# Mutations in a minibinder against an archaeal DUF1890 protein

The binder covered a largely helical surface of an archaeal DUF1890 domain-containing protein, where nonpolar side chains and threonines lay between acidic residues. All structures and binding effects were computed, not measured.

Target: MDSSGGVSPGRRRSLILLGCPEVPVQTSIALYLAYRLRERGDEVVVAGTGAALKLTKLADPLGHYLGETTNIDRCIASISEGKADFDQCFAFAHSDAGITYAGTISYISRALLFVLIFGRSAEELAETVEFDCRKLVAKAVHDPLPLKRLLDEVI

Starting binder: MTKAEFFRAILEFLEEKDTDDKKLKFLVRHWLKLAERGEVSFFSSFDEILFKEIKKKYKNDSEFQKLEKKFQ

Here is the predicted structure of the unmutated complex.
């Protein structure tokens, strides 16, 4: 049965998009976000590089936070072919590759797009964004709390 | 044709057409940057998606038709 939000799936479908896990806070914040979205009642899919998914799975061996996972390329293909889409996307970006993936989602998906821009170059990366999204920007490398606080404002 | 050559050719075409689609040009520039670094070999599907989207707009354009022949 559909919720009062008027959307066909009955529950919000949310995508978490993970790039290369070079910056330490990514895995912990990804798991925190997955937890918060599932507690909110969302169906959550985590799309990531092989390395990003491996790290999240090792950090969550009982699957308490993670549900469905998939590869980024497969996820992008599925959306572009009309086989899947999402109501919200939280894209993690610490490099121009992450910005590029977020921009691709903006082009092919109807999702409300949040881009978490983090790492030492976060402010410079944020300036490169030329597509519609809500930017959550912090120079977070080791300390997860700045990103957690930004996420808490929009969940 | 390499991924870099593909995205470069698409970007040149879009710039020649002076398209208003700033988001598309942004995406092509960024994908080209990744391709030049060899970072698109494991993210293979967007070039096909991009080509189909551009073809929708420009299938009857003579410069696009020349570009299409270069790709196959």
């Amino acid at each position: 049965m559909d919720s009062s939000g008027g959307v066909s799936p009955g529950r919000r479908r949310s995508l978490i998009l993970l790039g290369c896990p070079e910056v330490p806070v990514q895995t912990s914040i990804a798991l925190y976000l997955a937890y918060r979205l599932r507690e909110r009642g969302d169906e959550v899919v985590v799309a990531g590089t092989g390395a990003a998914l491996k790290l999240t799975k090792l950090a969550d061996p009982l699957g308490h936070y993670l549900g469905e996972t998939t590869n980024i390329d497969r996820c992008i293909a599925s959306i572009s072919e009309g086989k899947a889409d999402f109501d919200q996307c939280f894209a993690f970006a610490h490099s121009d590759a992450g910005i590029t993936y977020a921009g691709t989602i903006s082009y092919i998906s109807r999702a409300l797009l949040f881009v978490l821009i983090f790492g030492r170059s976060a402010e410079e990366l944020a300036e490169t964004v030329e597509f519609d999204c809500r930017k959550l920007v912090a120079k977070a490398v080791h300390d997860p709390l700045p990103l957690k606080r930004l996420l808490d404002e929009v969940i | 044709m390499t991924k870099a050559e593909f995205f470069r050719a698409i970007l040149e075409f879009l710039e020649e057409k002076d398209t208003d689609d700033k988001k598309l040009k942004f995406l092509v520039r960024h994908w080209l940057k990744l391709a030049e670094r060899g970072e698109v070999s494991f993210f293979s599907s967007f070039d096909e998606i991009l080509f189909k989207e551009i073809k929708k707009k420009y299938k009857n354009d003579s410069e696009f038709q020349k570009l299409e022949k270069k790709f196959q």

Binder helix 2 lay along the target from Asp96 to Tyr107, while the following loop and helix 3 reached target Ile72 to Ser80. Each mutant was made from and compared with the reference, the best design so far.

## Lys23Leu, Phe26Tyr and His30Arg

Together, these mutations greatly improved predicted binding. Leu23 added packing against target Phe131, and Tyr26 hydrogen-bonded to the target backbone at Thr128 and Glu130. Whereas His30 had only rested on target Thr100, the longer, positive Arg30 formed a salt bridge with Asp96 and hydrogen bonds to Thr100 and Thr128. This polar network plausibly contributed, and the mutant became the reference.

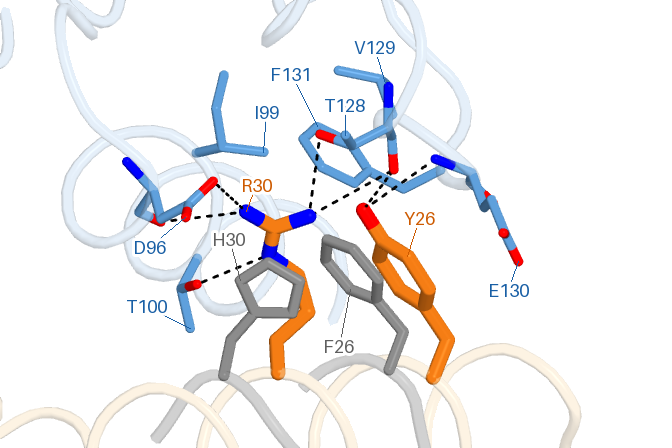
Phe26Tyr and His30Arg near target Asp96, Thr100, Thr128 and Glu130, with old side chains gray, new ones orange and target residues blue. Each close-up shows one of several predicted models, with close polar atoms joined by dashes; the text goes by what most predictions agree on, which may be fewer bonds.

## Tyr26Arg, Leu34Met and Phe43Met

Predicted binding was sharply reduced. Arg26 gained a salt bridge with target Glu130 but lost the tyrosine's contacts with Thr128 and Phe131. Met34 no longer reached target Asp96, while Met43 stayed on Tyr101. The added charge pair apparently could not offset the losses.

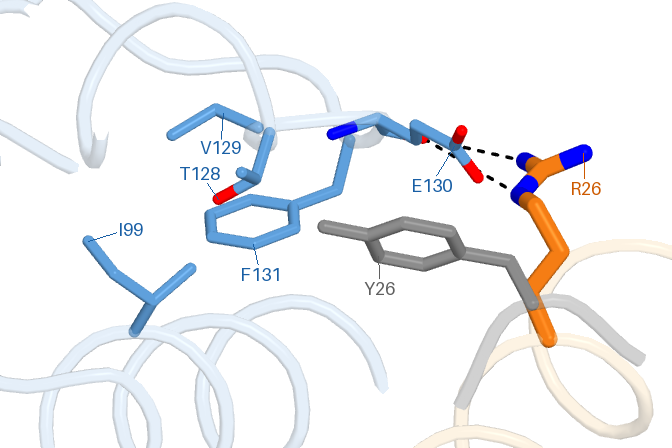
Tyr26Arg beside target Thr128, Glu130 and Phe131.

## Trp31Gln, Ser44Lys and Ser45Arg

This mutant showed reduced predicted binding. Trp31 had packed against target Thr100 and Tyr101 and hydrogen-bonded to Thr104, whereas Gln31 only grazed Thr100. Neither new positive side chain formed a salt bridge with target Asp73, and the Ser45 side-chain hydrogen bond was lost.

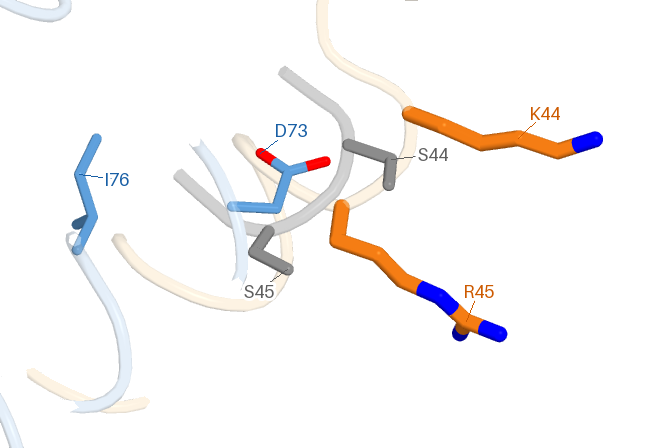
Ser44Lys and Ser45Arg near target Asp73 and Ile76.

## Leu24Phe, Leu27Val and Lys56Arg

A large reduction in predicted binding followed. Phe24 stayed on target Tyr107 and Arg56 made no lasting contact. Val27 lost the leucine's packing against target Gly103, Thr104 and Tyr107, perhaps being too short for the hollow over the glycine. The binder shifted, and Tyr26 lost its hydrogen bonds to the target backbone.

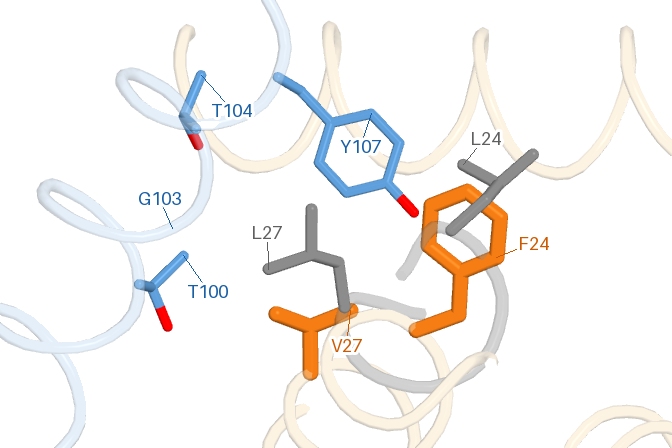
Leu24Phe and Leu27Val near target Gly103, Thr104 and Tyr107.

## Lys52Arg and Glu53Lys

Predicted binding was essentially unchanged. Position 52 contributed little contact with either residue. Lys53 stayed on target Tyr107 but gave up the glutamate's hydrogen bond to Ser80 and packing against Ile108, without evident cost. The reference was retained.

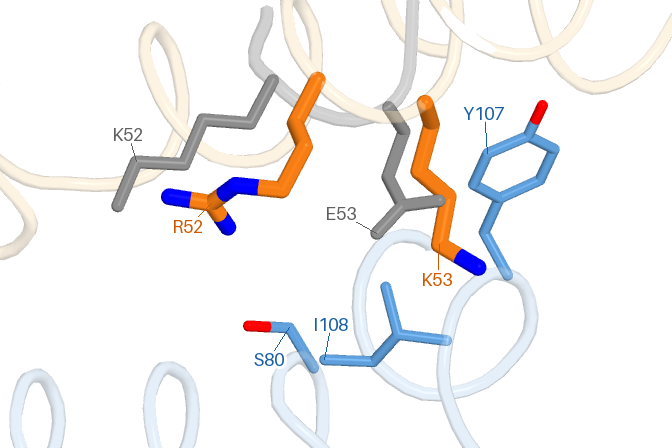
Lys52Arg and Glu53Lys near target Ser80, Tyr107 and Ile108.

## Asp21Tyr, Leu24Trp and Arg37Asn

These substitutions strongly reduced predicted binding. Trp24 gained a hydrogen bond to target Tyr107, but Tyr21 lost the one that aspartate had made. The short, neutral Asn37 could not replace the arginine's salt bridge with target Asp96. Both losses may have mattered.

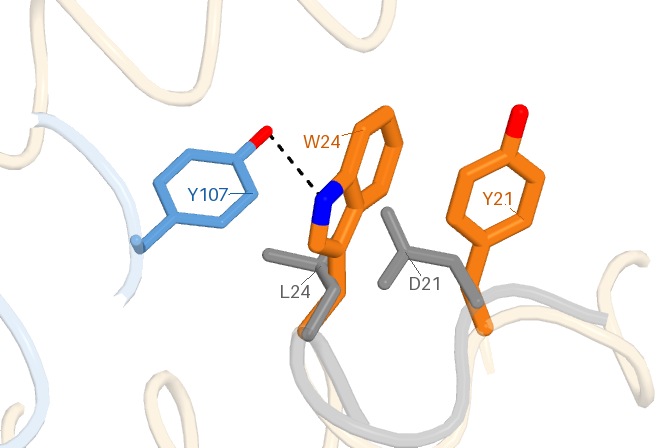
Asp21Tyr and Leu24Trp beside target Tyr107.

## Trp31Tyr and Arg37Asn

The pair reduced predicted binding. Tyr31 preserved the tryptophan's packing on target Thr100 and hydrogen bond to Thr104, although not its contact with Tyr101. Asn37 again left target Asp96 with one salt bridge fewer. Either change could have been responsible.

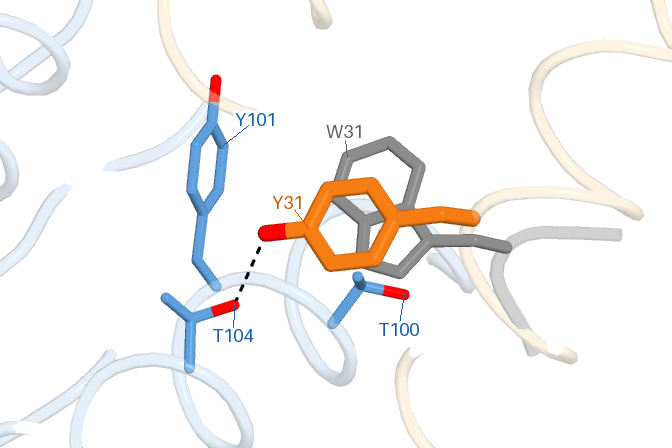
Trp31Tyr against target Thr100, Tyr101 and Thr104.

## Leu27Ser and Trp31Val

Predicted binding was severely reduced, and the binder could not be placed reliably. Leu27 and Trp31 had together covered the target helix from Thr100 to Tyr107. Two much smaller side chains probably left too little surface to seat helix 2.

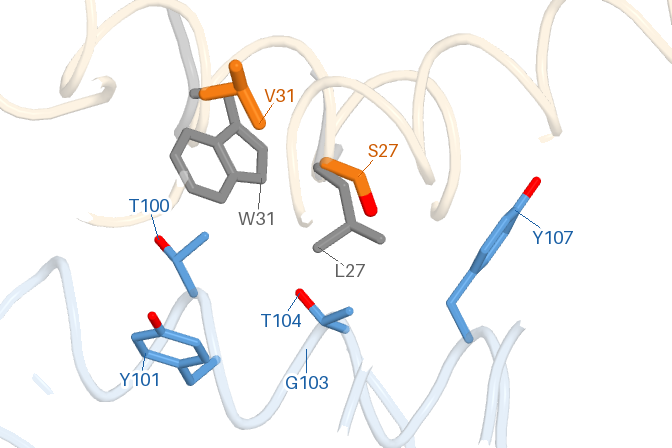
Leu27Ser and Trp31Val with target Thr100, Tyr101, Gly103, Thr104 and Tyr107.

## Leu27Tyr and Trp31His

For this mutant, predicted binding was greatly reduced. Tyr27 added hydrogen bonds to target Gly103 and Ser106 but lost packing against Thr104. The smaller His31 only brushed target Thr100 and Thr104. New hydrogen bonds seemed a poor exchange for close packing here.

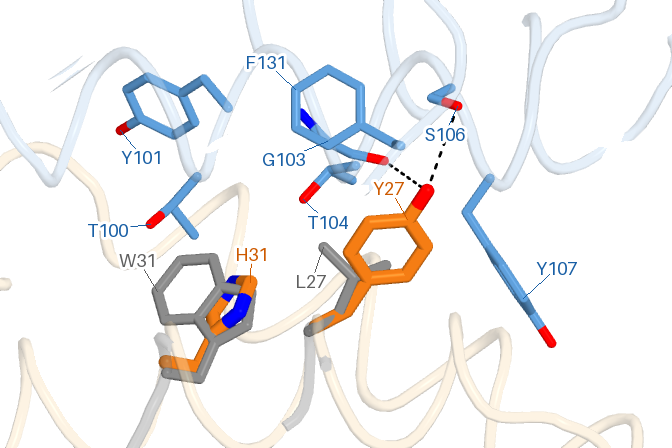
Leu27Tyr and Trp31His near target Thr100, Gly103, Thr104 and Ser106.

## Leu34Val, Phe46Tyr and Lys56Asn

The combination markedly reduced predicted binding. The shorter Val34 lost most of the leucine's packing against target Asp96, Ala97 and Thr100. Tyr46 lost contact with target Ile72 and Ile105, suggesting that a hydroxyl suited this nonpolar pocket poorly. Asn56 gave up only a marginal contact with target Ser80.

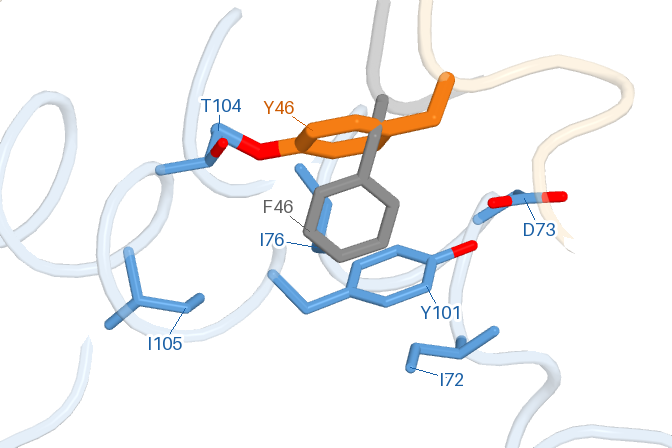
Phe46Tyr among target Ile72, Ile76, Tyr101, Thr104 and Ile105.

## Trp31Tyr and Phe42Ser

Predicted binding was improved, and this mutant became the reference. Tyr31 reproduced the tryptophan's contacts with target Thr100, Tyr101 and Thr104, while Ser42 dropped a marginal contact with Tyr101. These contacts did not explain the gain. The result suggested that Arg37Asn had burdened the earlier Tyr31 mutant, although Phe42Ser may itself have helped.

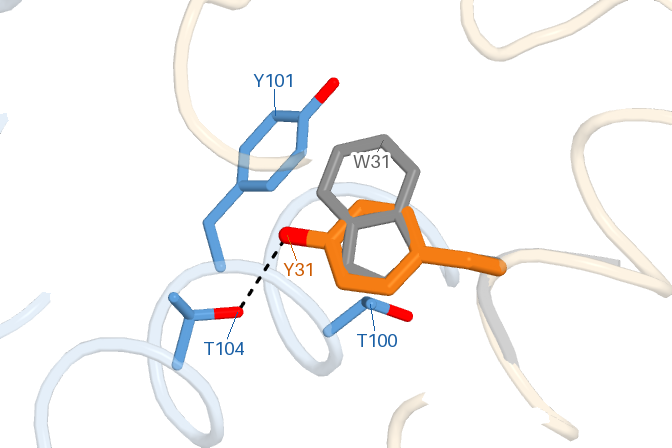
Trp31Tyr beside target Thr100, Tyr101 and Thr104.

## Ser45Val, Lys52Arg and Glu53Lys

Against the new reference, predicted binding was reduced. Val45 exchanged the serine's hydrogen bonds to target Asp73 for packing against Ile76 and Ala77. Arg52 lacked the salt bridge that Lys52 now made with target Glu81, and Lys53 lost Ser80 and Ile108. The latter two mutations had been tolerated earlier, which tentatively implicated Val45.

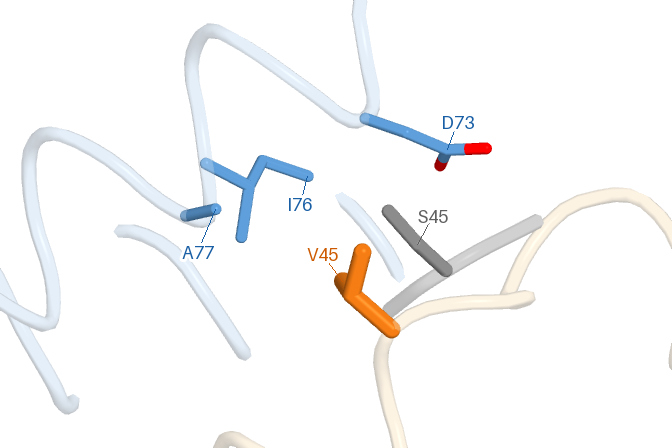
Ser45Val near target Asp73, Ile76 and Ala77.

## Asp21Asn, Leu24Val and Leu50Phe

The reduction in predicted binding was large. All three original residues had touched target Tyr107, but only Val24 still did. Even the similarly sized Asn21 lost the hydrogen bond, consistent with the target's tyrosine hydroxyl preferring a charged acceptor.

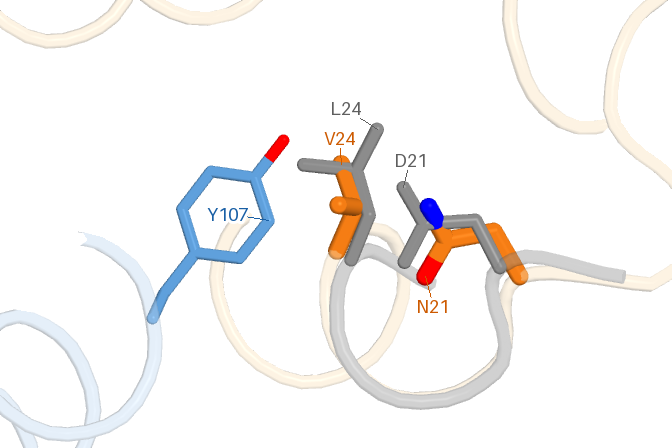
Asp21Asn and Leu24Val beside target Tyr107.

## Ser44Glu and Glu53Lys

These mutations reduced predicted binding. Glu44 lost the serine's contact with target Tyr101 and may have been repelled by nearby Asp73. Lys53 again lacked the glutamate's contacts with target Ser80 and Ile108, although that loss had been tolerated once.

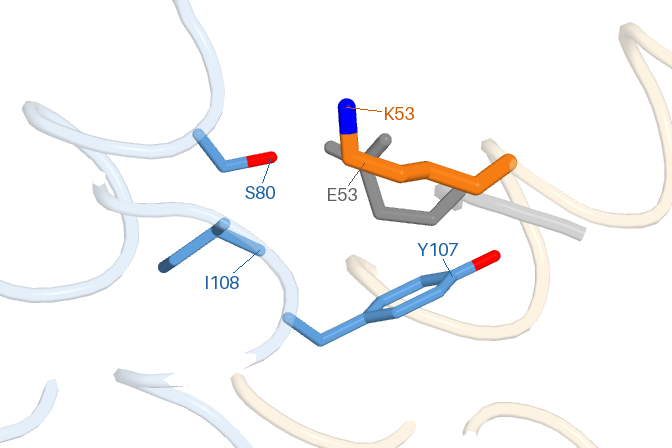
Glu53Lys near target Ser80, Tyr107 and Ile108.

## Asp18Gly and Ser45Val

Here predicted binding was strongly reduced. Val45 touched target Asp73 but, lacking a hydroxyl, could not replace the serine's side-chain hydrogen bond. Position 18 had no stable target contact before or after, so contacts alone did not explain the size of the effect.

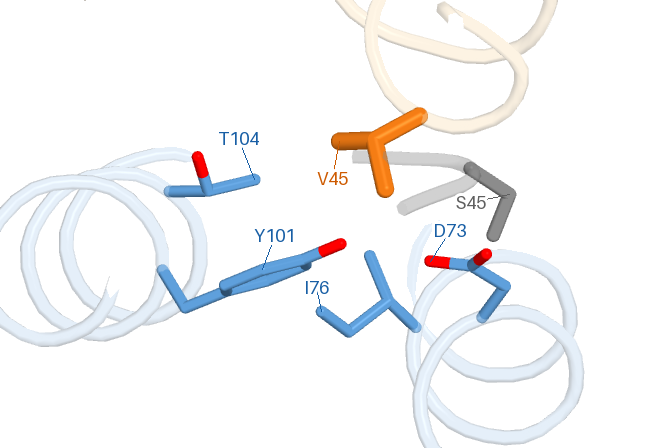
Ser45Val near target Asp73, Ile76 and Tyr101.

## Ser44Pro, Ser45Pro and Phe46Gly

The triple mutant had reduced predicted binding. Pro44 left target Tyr101, and Pro45, with neither a hydroxyl nor a backbone NH, lost the hydrogen bonds to Asp73. Gly46 vacated the pocket that phenylalanine had filled. The contacts did not show why the penalty was no larger.

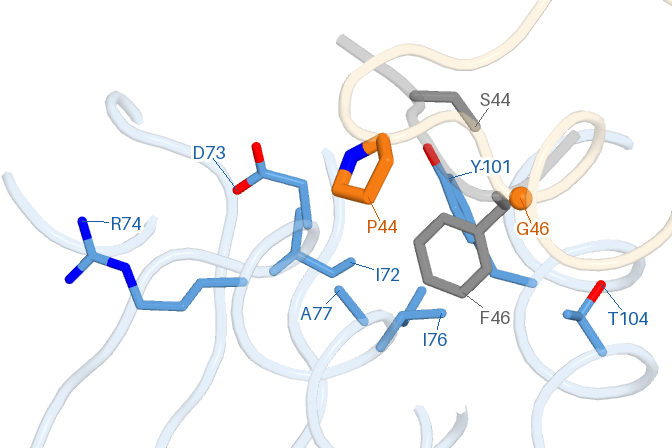
Ser44Pro and Phe46Gly near target Ile72, Asp73, Ile76, Tyr101 and Thr104.

## Final design and target preferences

The best design carried Lys23Leu, Phe26Tyr, His30Arg, Trp31Tyr and Phe42Ser. Its predicted binding was greatly improved over the start, and its interface was modelled with confidence.

Final binder: MTKAEFFRAILEFLEEKDTDDKLLKYLVRRYLKLAERGEVSSFSSFDEILFKEIKKKYKNDSEFQKLEKKFQ

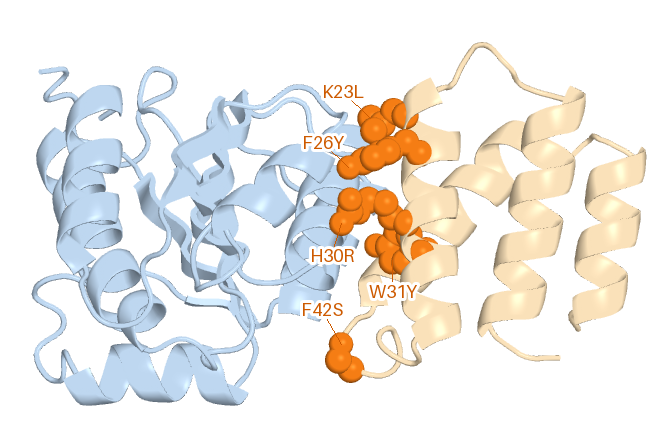
The final complex, with the target pale blue, the binder pale orange and the side chains that differ from the start as orange spheres.

Because no mutation was tested alone, preferences at individual positions remained inferences. The predictions favored a packed core of binder Leu27 over target Gly103, a large hydrogen-bonding aromatic at position 31 beside Thr104, Leu34 on Ala97 and Thr100, and Phe46 among Ile72, Ile76 and Ile105. Binder leucines 23, 24 and 50 surrounded target Tyr107.

Around this core, the predictions favored specific polar partners: binder Arg30 and Arg37 for target Asp96, Tyr26 for the backbone at Thr128 and Glu130, Ser45 for Asp73, and Asp21 for Tyr107. Positions 52 and 53 appeared more tolerant. The changes to avoid, on these predictions, were shrinking the core side chains, placing tyrosine at 27 or 46, and removing the polar partners, even where a new contact appeared in exchange.